# Reading the interface between a minibinder and cytochrome C

The binder covers a mostly helical surface of cytochrome C from Pseudomonadota, where nonpolar methionine, leucine and isoleucine side chains lie among histidines, serines and charged groups. The binder itself is a helical protein of 64 residues.

Target sequence: MDMSMPMPMRTDPAGPMKDSRQLVRYPEPMRIHTLANMRDHLATLAQIQEALAHGAFDQASSLAEERLGMSSLQMHGAHELAMYMPKGMQEAGTAMHHTASQFAIVAKDASVTGDLKPVLASLAKLNQTCVACHATYRLH

Starting binder sequence: MEKVKREIRELLAQLGKLDPRFAKHAKKVSNKLFAYPGILESGLEWWKGQLQKRLAKAKRAAAQ

Computed backbone of the complex, before any changes:
């Protein structure tokens, strides 16, 4: 099969495709801030993976805890956003912060053991929390 | 809220004796949570649970 074959030329039917994700509405400054946070999360994940590739497990641990973990709640404005977030979205955010702090512990232990396998398993769980939230909710 | 903070401080002191490298990390995290005005008691209870699990692990290692 030739993988260069494009999908149908019209990828956008006469109306918008049905998106099953729940639309979430924030005041505009909070929306801008949240979108910036999402870009920072992706950059942080890239930096974590680069640190792991260099065996810098303490660095990976610090990045995760400070930017994604429970230590990041104030930086993300979590308190202020809560009143605009559906309950399930709040729970997904909590799961991400918890999982990131658990990853930080696992990565810190790896700085002693050198064992990358549990670190990658924990990183996969962290990435799954991102996927779960982004599969369910969308900003306006 | 003050009770769970006291329990966390007690866990950190015990961890400082048995697993000082982890205790240093855990103290930094705890200080961030205590300083955060929006912290929920449920968040502190979750963190306490993590410290309890780690302390139990450290006690088992010390017993061998």
């Amino acid at each position: 099969m030739d993988m260069s074959m494009p999908m149908p030329m019209r990828t956008d039917p006469a109306g918008p495709m049905k998106d099953s994700r729940q639309l979430v509405r924030y005041p505009e400054p909070m929306r801008i801030h949240t979108l910036a946070n999402m870009r920072d999360h992706l950059a942080t994940l890239a930096q974590i993976q680069e640190a792991l590739a260099h065996g810098a497990f303490d660095q990976a641990s610090s990045l995760a805890e400070e930017r994604l973990g429970m230590s990041s709640l104030q930086m993300h404005g979590a308190h202020e956003l809560a009143m605009y977030m559906p309950k399930g979205m709040q729970e997904a955010g909590t799961a991400m912060h918890h999982t990131a702090s658990q990853f930080a512990i696992v990565a810190k232990d790896a700085s002693v053991t050198g064992d990358l396998k549990p670190v990658l398993a924990s990183l996969a769980k962290l990435n799954q929390t991102c996927v779960a939230c982004h599969a369910t909710y969308r900003l306006h | 809220m003050e009770k769970v903070k006291r329990e966390i401080r007690e866990l950190l002191a015990q961890l400082g004796k048995l697993d000082p490298r982890f205790a240093k990390h855990a103290k930094k995290v705890s200080n961030k949570l205590f300083a955060y005005p929006g912290i929920l008691e449920s968040g502190l209870e979750w963190w306490k649970g993590q410290l309890q699990k780690r302390l139990a692990k450290a006690k088992r290692a010390a017993a061998q």

All structures and effects on binding here come from a computer model's assessment of the interface, not from measurement.

At the start, the binder's second helix runs past target Asp58, Glu65, Met70 and Ile105. The following loop meets target Leu73 and Gln74, and the third helix reaches from target His98 to Asp109. Throughout, residues cited with numbers up to 57 belong to the binder, and those from 58 upward to the target. Each candidate is made from the current lead, the best design so far, and compared with it.

## Candidate 1: Y36Q+W46Y

Loop residue Tyr36 rests on target Leu73 and Gln74 and hydrogen-bonds to the His79 backbone. Trp46, in helix 3, contacts target Met70, Ser101, Gln102 and His98, hydrogen-bonding to the last. What follows when they become glutamine and tyrosine?

Prediction: Predicted affinity falls sharply, and the binder cannot be placed reliably. The original rings may be anchors, though their contributions are not separated here.

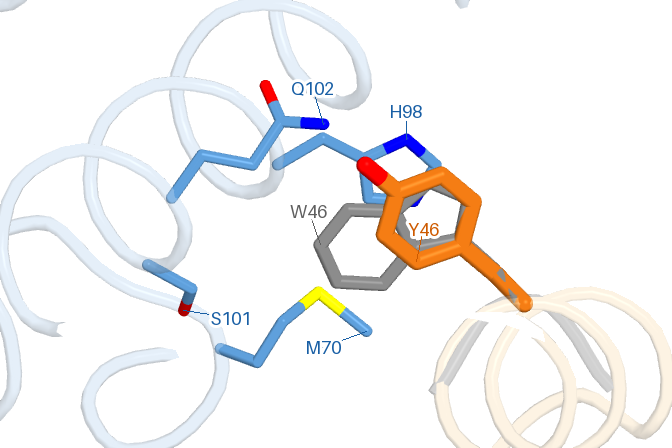
W46Y is overlaid on the earlier pose near target Met70, His98, Ser101 and Gln102, with the old side chain gray, the new one orange and target residues blue. Throughout, dashed lines are the polar contacts of just the one model drawn; the text counts only contacts that most of the models share.

## Candidate 2: K32E+R54A

Lys32 in helix 2 lies against target Ser71, while Arg54 in helix 3 forms a salt bridge with target Asp109. How do glutamate and alanine compare?

Prediction: The candidate scores far below the current lead, with no dependable binding arrangement. Removing a salt bridge and adding negative charge near an acidic surface could both contribute.

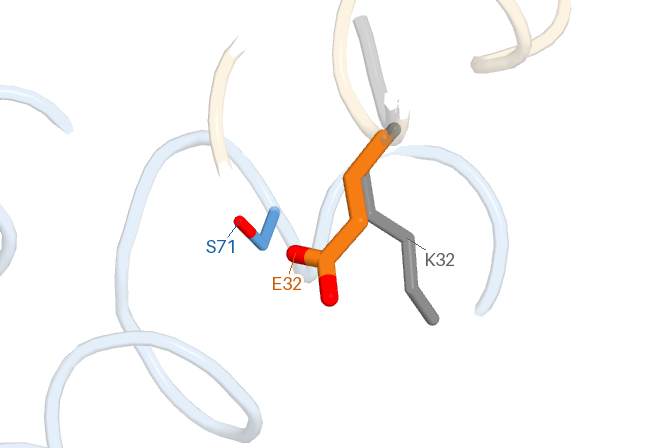
K32E is laid onto the earlier pose beside target Ser71.

## Candidate 3: F22W

Phe22 in helix 2 sits against target Ile105. What does the larger ring system of tryptophan do here?

Prediction: Predicted affinity rises greatly, and this becomes the current lead. Trp22 still meets Ile105, binder Lys57 gains a salt bridge to target Asp109, and binder Arg21 leaves target Val112. Fuller coverage of the isoleucine, or a shift in how the binder sits, may explain the gain.

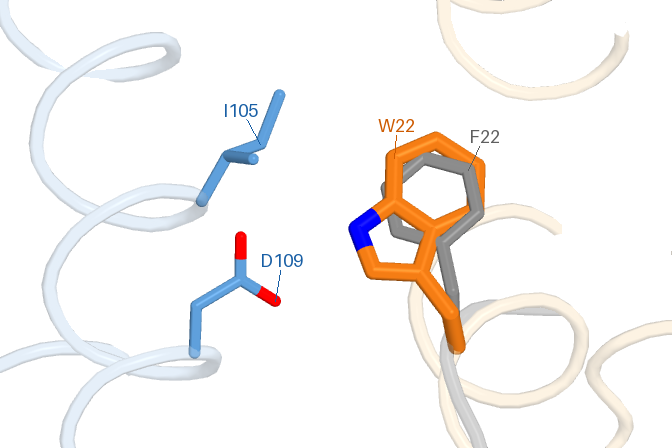
F22W is shown with target Ile105 and Asp109.

## Candidate 4: W22M+G43D

The new Trp22 contacts target Ile105, and Gly43 in helix 3 only grazes target Met70. What happens with methionine and aspartate in their places?

Prediction: The predicted effect is strongly positive, and both replacements are carried forward in the current lead. Met22 touches target Ile105 and Lys108, while Asp43 rests on Met70 and hydrogen-bonds to target His79. Binder Tyr36 and Leu40 also settle against His79, and Tyr36 gains a hydrogen bond to target Glu80. Flexible methionine may fit its site better while aspartate secures the region around the loop, but neither can be credited alone.

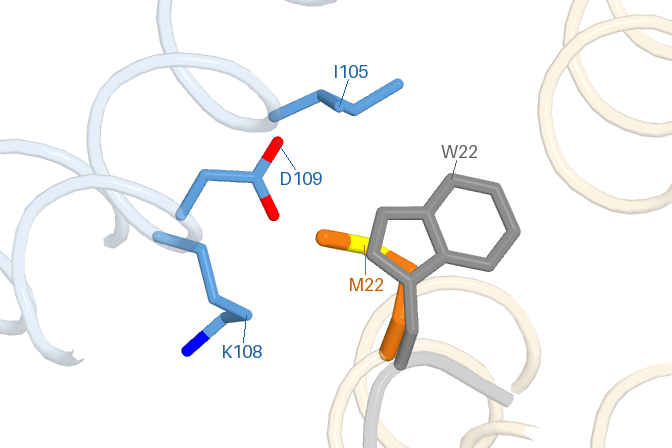
W22M is shown with target Ile105, Lys108 and Asp109.

## Candidate 5: V29N

Val29 in helix 2 leans on target Glu65. How does polar asparagine fare in its place?

Prediction: This replacement is expected to hurt and is dropped. Asn29 does hydrogen-bond to target Glu65 and Ser71, and binder Lys28 gains a salt bridge to target Glu66. Those bonds may not repay the cost of stripping water from the amide.

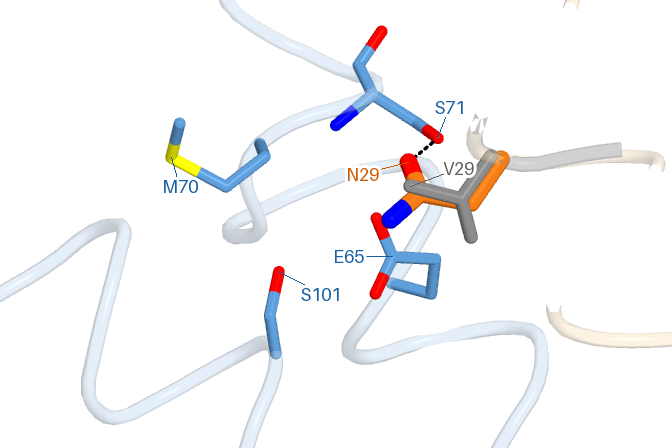
V29N appears among target Glu65, Met70, Ser71 and Ser101.

## Candidate 6: A35E+D43E

Ala35 in helix 2 brushes target Gln74, and Asp43 engages target Met70 and His79. What if both become glutamate?

Prediction: Predicted affinity holds about steady, so the current lead stays. Glu35 finds no lasting partner. Glu43 keeps the aspartate's contacts and reaches target Leu73, while binder Tyr36 switches its hydrogen bond from Glu80 to His79. Position 43 seems to accept either acid.

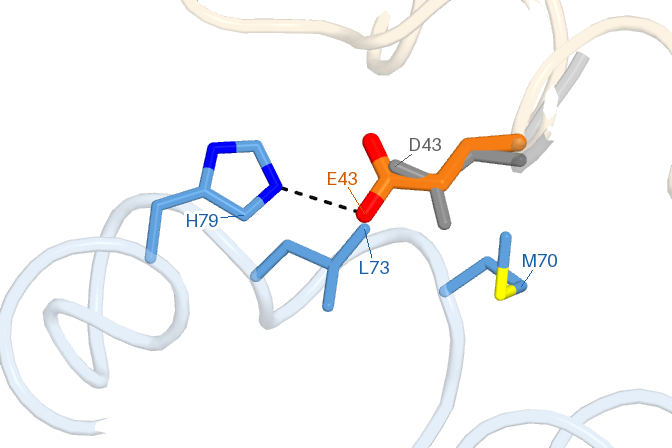
D43E is shown with target Met70, Leu73 and His79.

## Candidate 7: R21S

Arg21 in helix 2 forms a salt bridge with target Asp58 and hydrogen-bonds to Ser111 and the Lys108 backbone, close to that lysine's positive charge. What does shortening it to serine do?

Prediction: The candidate scores about level with the current lead and is not adopted. Ser21 hydrogen-bonds to Lys108, and the salt bridge is gone. Relief from charge repulsion may offset the lost bonds.

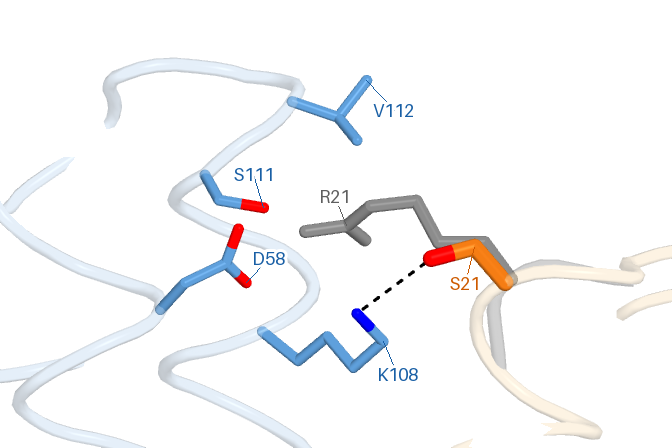
R21S appears with target Asp58, Lys108, Ser111 and Val112.

## Candidate 8: L33A+Y36K

Leu33 in helix 2 covers target Met70. Tyr36 lies against target Leu73, Gln74 and His79 and bonds to Glu80. How do alanine and lysine perform?

Prediction: Predicted affinity decreases, and the pair is set aside. Ala33 scarcely reaches Met70, and Lys36 turns to target Ser71. Among other shifts, binder Asp43 trades its His79 hydrogen bond for one to His98, while Trp46 loses its own to His98. Reduced nonpolar coverage at either position is a plausible cause.

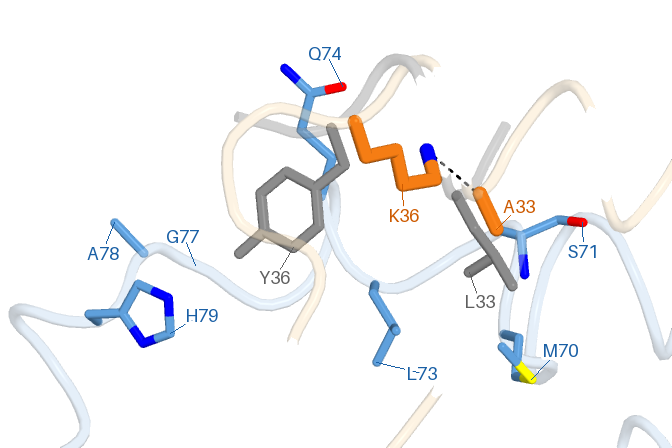
Y36K and L33A are shown with target residues including Met70, Ser71, Leu73, Gln74 and His79.

## Candidate 9: V29L+R54H

Val29 touches target Glu65, and Arg54 pairs with target Asp109. What comes of substituting leucine and histidine?

Prediction: The predicted effect is negative, leaving the current lead in place. Leu29 adds contacts with target Met70 and Ser71, but His54 only skims Ile105 and Asp109. Binder Tyr36 and Leu40 lose their packing against target His79. The missing salt bridge, crowding by leucine, or both could be responsible.

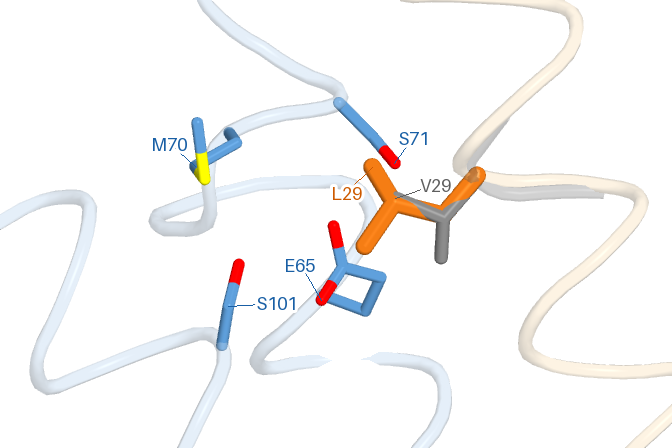
V29L appears among target Glu65, Met70, Ser71 and Ser101.

## Candidate 10: K57H

Lys57 in helix 3 also forms a salt bridge with target Asp109. How does histidine compare?

Prediction: Little changes in predicted affinity, and lysine is retained. His57 has no persistent target contact. This bridge appears dispensable, perhaps because binder Arg54 still pairs with the same aspartate.

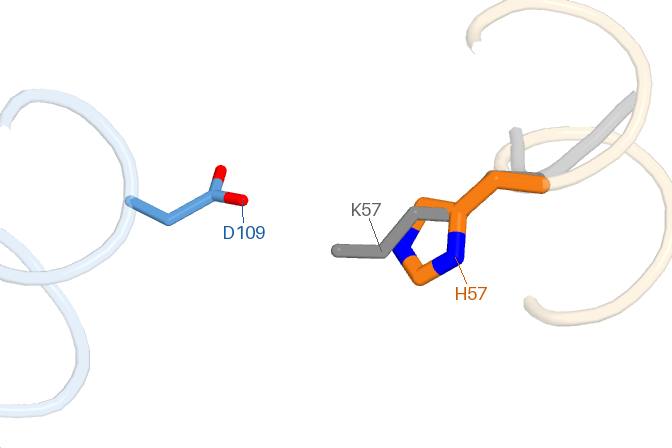
K57H is shown with target Asp109.

## Candidate 11: P37E+I39Y

In the loop, Pro37 lightly touches target Gln74, and Ile39 grazes target Leu73 and His79. What do glutamate and tyrosine bring?

Prediction: The pair scores below the current lead and is discarded. Glu37 has no stable partner. Tyr39 lies against target Met70 and Leu73 and bonds to the Met70 backbone, but binder Asp43 loses its His79 hydrogen bond. The ring may displace that interaction, or losing proline may loosen the loop.

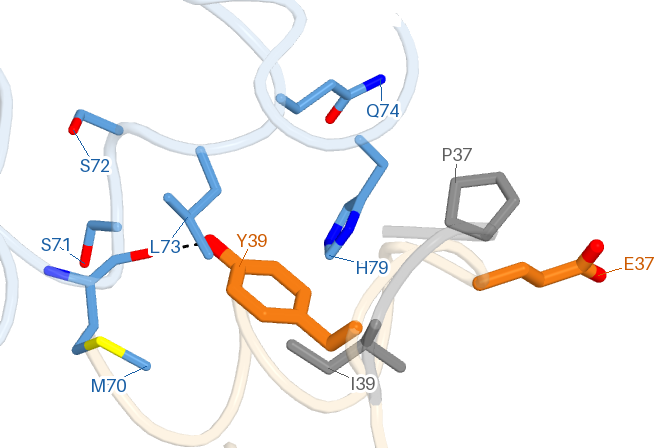
I39Y and P37E appear with target Met70 through Gln74 and His79.

## Candidate 12: L40M

Loop residue Leu40 rests against target His79. What is the effect of methionine?

Prediction: The predicted effect is neutral, and leucine stays. Met40 makes the same contact, suggesting that either medium-sized nonpolar side chain serves.

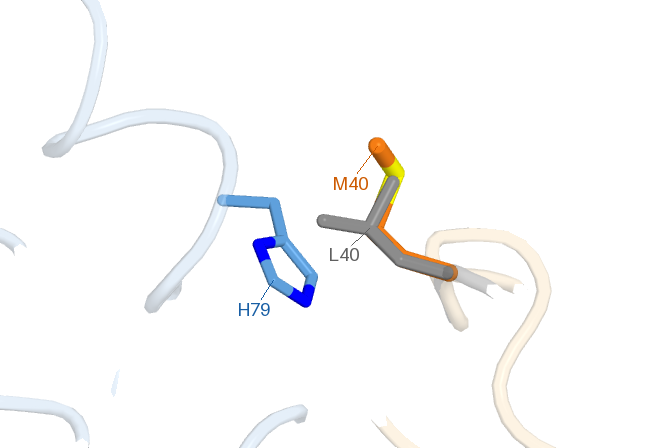
L40M is shown beside target His79.

## Candidate 13: V29R

Val29 sits against negatively charged target Glu65. What happens when it becomes positively charged arginine?

Prediction: Predicted affinity falls steeply, so valine remains. Arg29 touches Glu65 without forming a salt bridge. Binder Lys32 gains one with target Glu66, but His25 loses contact with Glu65 and Tyr36 loses its Glu80 bond. The long, charged side chain probably fits poorly in a site suited to something compact and nonpolar.

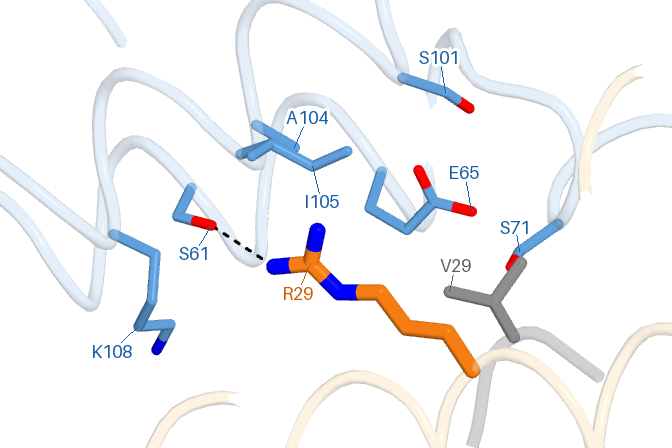
V29R appears with target residues including Ser61, Glu65, Ser71, Ile105 and Lys108.

## Candidate 14: L33E+I39F

Leu33 contacts target Met70, while Ile39 only just reaches target Leu73 and His79. How does the design respond to glutamate and phenylalanine?

Prediction: Together they are expected to hurt badly, and neither is kept. The model finds no trustworthy placement for the binder. A charge against nonpolar Met70 is a likely liability, although the ring at 39 may also interfere.

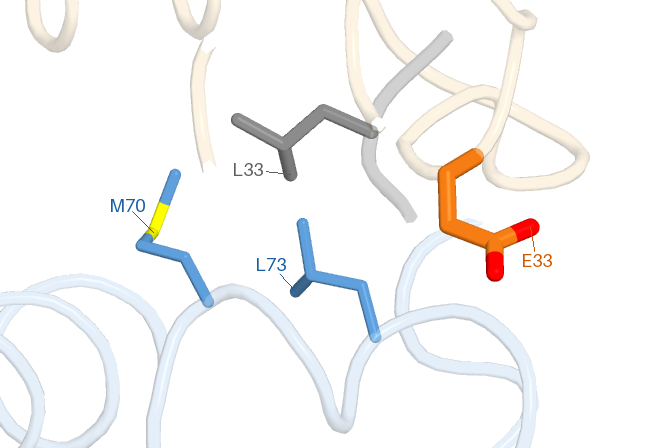
L33E is overlaid on the earlier pose near target Met70 and Leu73.

## Candidate 15: K27E

Lys27 in helix 2 has no consistent contact with the target. What does reversing its charge do?

Prediction: Predicted affinity is essentially unchanged, and the current lead stands. Glu27 also stays clear of the target, which probably explains why its charge matters little.

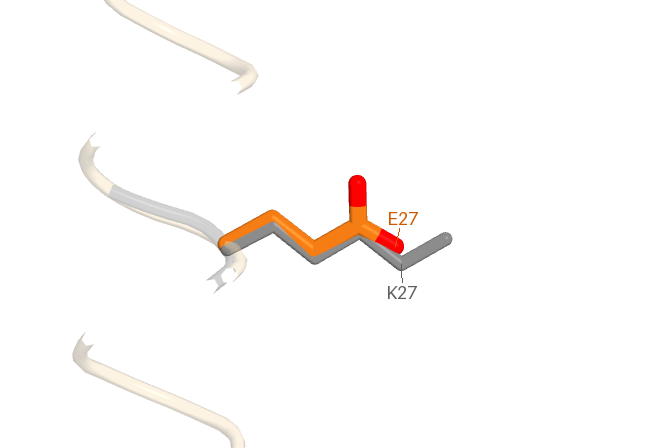
K27E is shown with no target residue near enough to draw.

## Candidate 16: R21I+L33F

Arg21 bonds with target Asp58, Lys108 and Ser111, and Leu33 lies on target Met70. Where do isoleucine and phenylalanine leave the design?

Prediction: It scores below the current lead and goes no further. Ile21 meets target Val112, Phe33 stays on Met70, and binder Tyr36 loses its Glu80 bond. Since serine is tolerated at 21, the bulkier ring is a reasonable suspect, but isoleucine could carry its own cost.

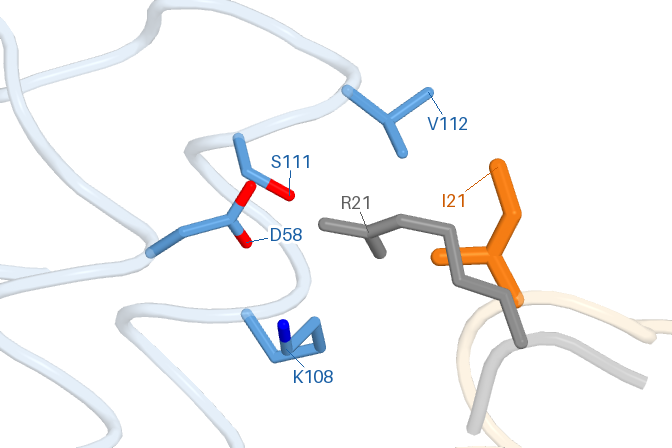
R21I appears with target Asp58, Lys108, Ser111 and Val112.

## Candidate 17: P37H+W46T

Pro37 skims target Gln74, and Trp46 spans target Met70, His98, Ser101 and Gln102. What results from histidine and threonine?

Prediction: The predicted effect is strongly negative, with no reliable bound structure, and the pair is rejected. Threonine probably cannot fill the space tryptophan occupies. That reading agrees with candidate 1, though neither changes Trp46 alone.

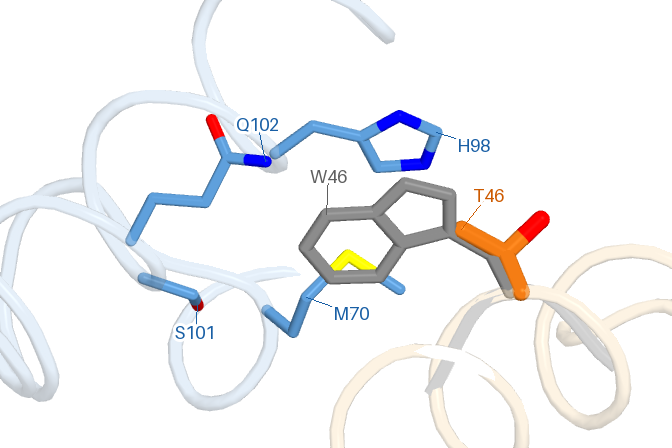
W46T is laid onto the earlier pose among target Met70, His98, Ser101 and Gln102.

## Candidate 18: R21K+H25R

Arg21 reaches target Asp58, Lys108 and Ser111. His25, one turn along helix 2, nestles against target Glu65 and Lys108. How do lysine and arginine fare?

Prediction: Predicted affinity decreases, and the current lead is retained. Lys21 makes no lasting contact. Arg25 keeps Lys108 but exchanges Glu65 for a hydrogen bond to target Ser61, while binder Met22 comes off Ile105. Disturbed packing along this helix may explain the decline.

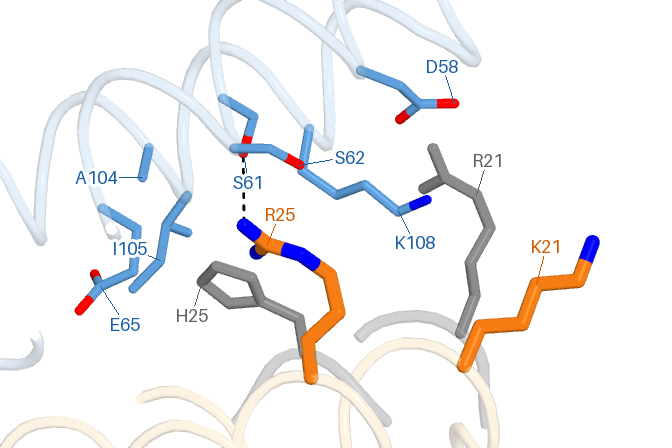
H25R and R21K appear with target residues including Asp58, Ser61, Glu65, Ile105 and Lys108.

## The resulting design

The best design overall is candidate 4, which differs from the start by F22M+G43D. Its predicted affinity is far higher than the starting binder's, and its interface is modelled with confidence.

Final binder sequence: MEKVKREIRELLAQLGKLDPRMAKHAKKVSNKLFAYPGILESDLEWWKGQLQKRLAKAKRAAAQ

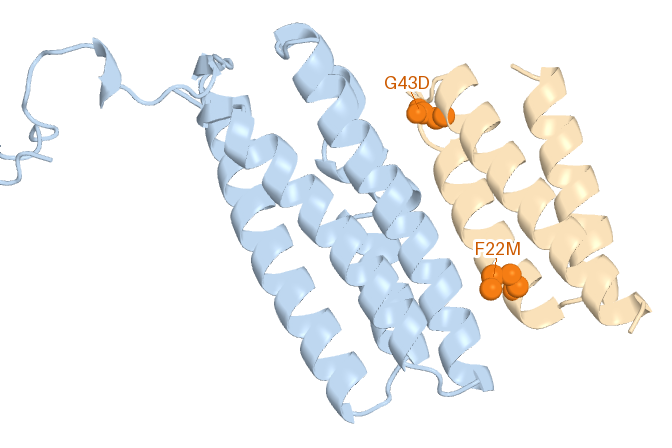
The whole final complex shows the target in pale blue and the binder in pale orange, with the side chains changed by F22M+G43D as orange spheres.

## What this target wants from a binder

The predictions favor nonpolar coverage of target Met70 and Ile105. Binder Leu33 and Trp46 cover Met70, while Tyr36 extends the interface across target Leu73, Gln74 and His79. Keeping the leucine and both aromatics looks safest, although the evidence comes from paired replacements. Against Ile105, tryptophan at binder position 22 scores above phenylalanine, and methionine scores higher still when accompanied by Asp43, which bonds to target His79.

Around these contacts, the predictions favor compact Val29 against target Glu65 and, less directly, His25 beside it and Arg54 opposite target Asp109. There is latitude for either acid at binder position 43, leucine or methionine at 40, serine at 21, glutamate at 27 and histidine at 57.

The changes to avoid, on these predictions, are polar or long charged side chains at 29 and, probably, smaller residues at 33, 36 or 46, a charge at 33, and aromatic rings at 33 or 39. A new hydrogen bond or a nearby opposite charge does not by itself raise predicted affinity, so each replacement is best judged together with the packing it disturbs.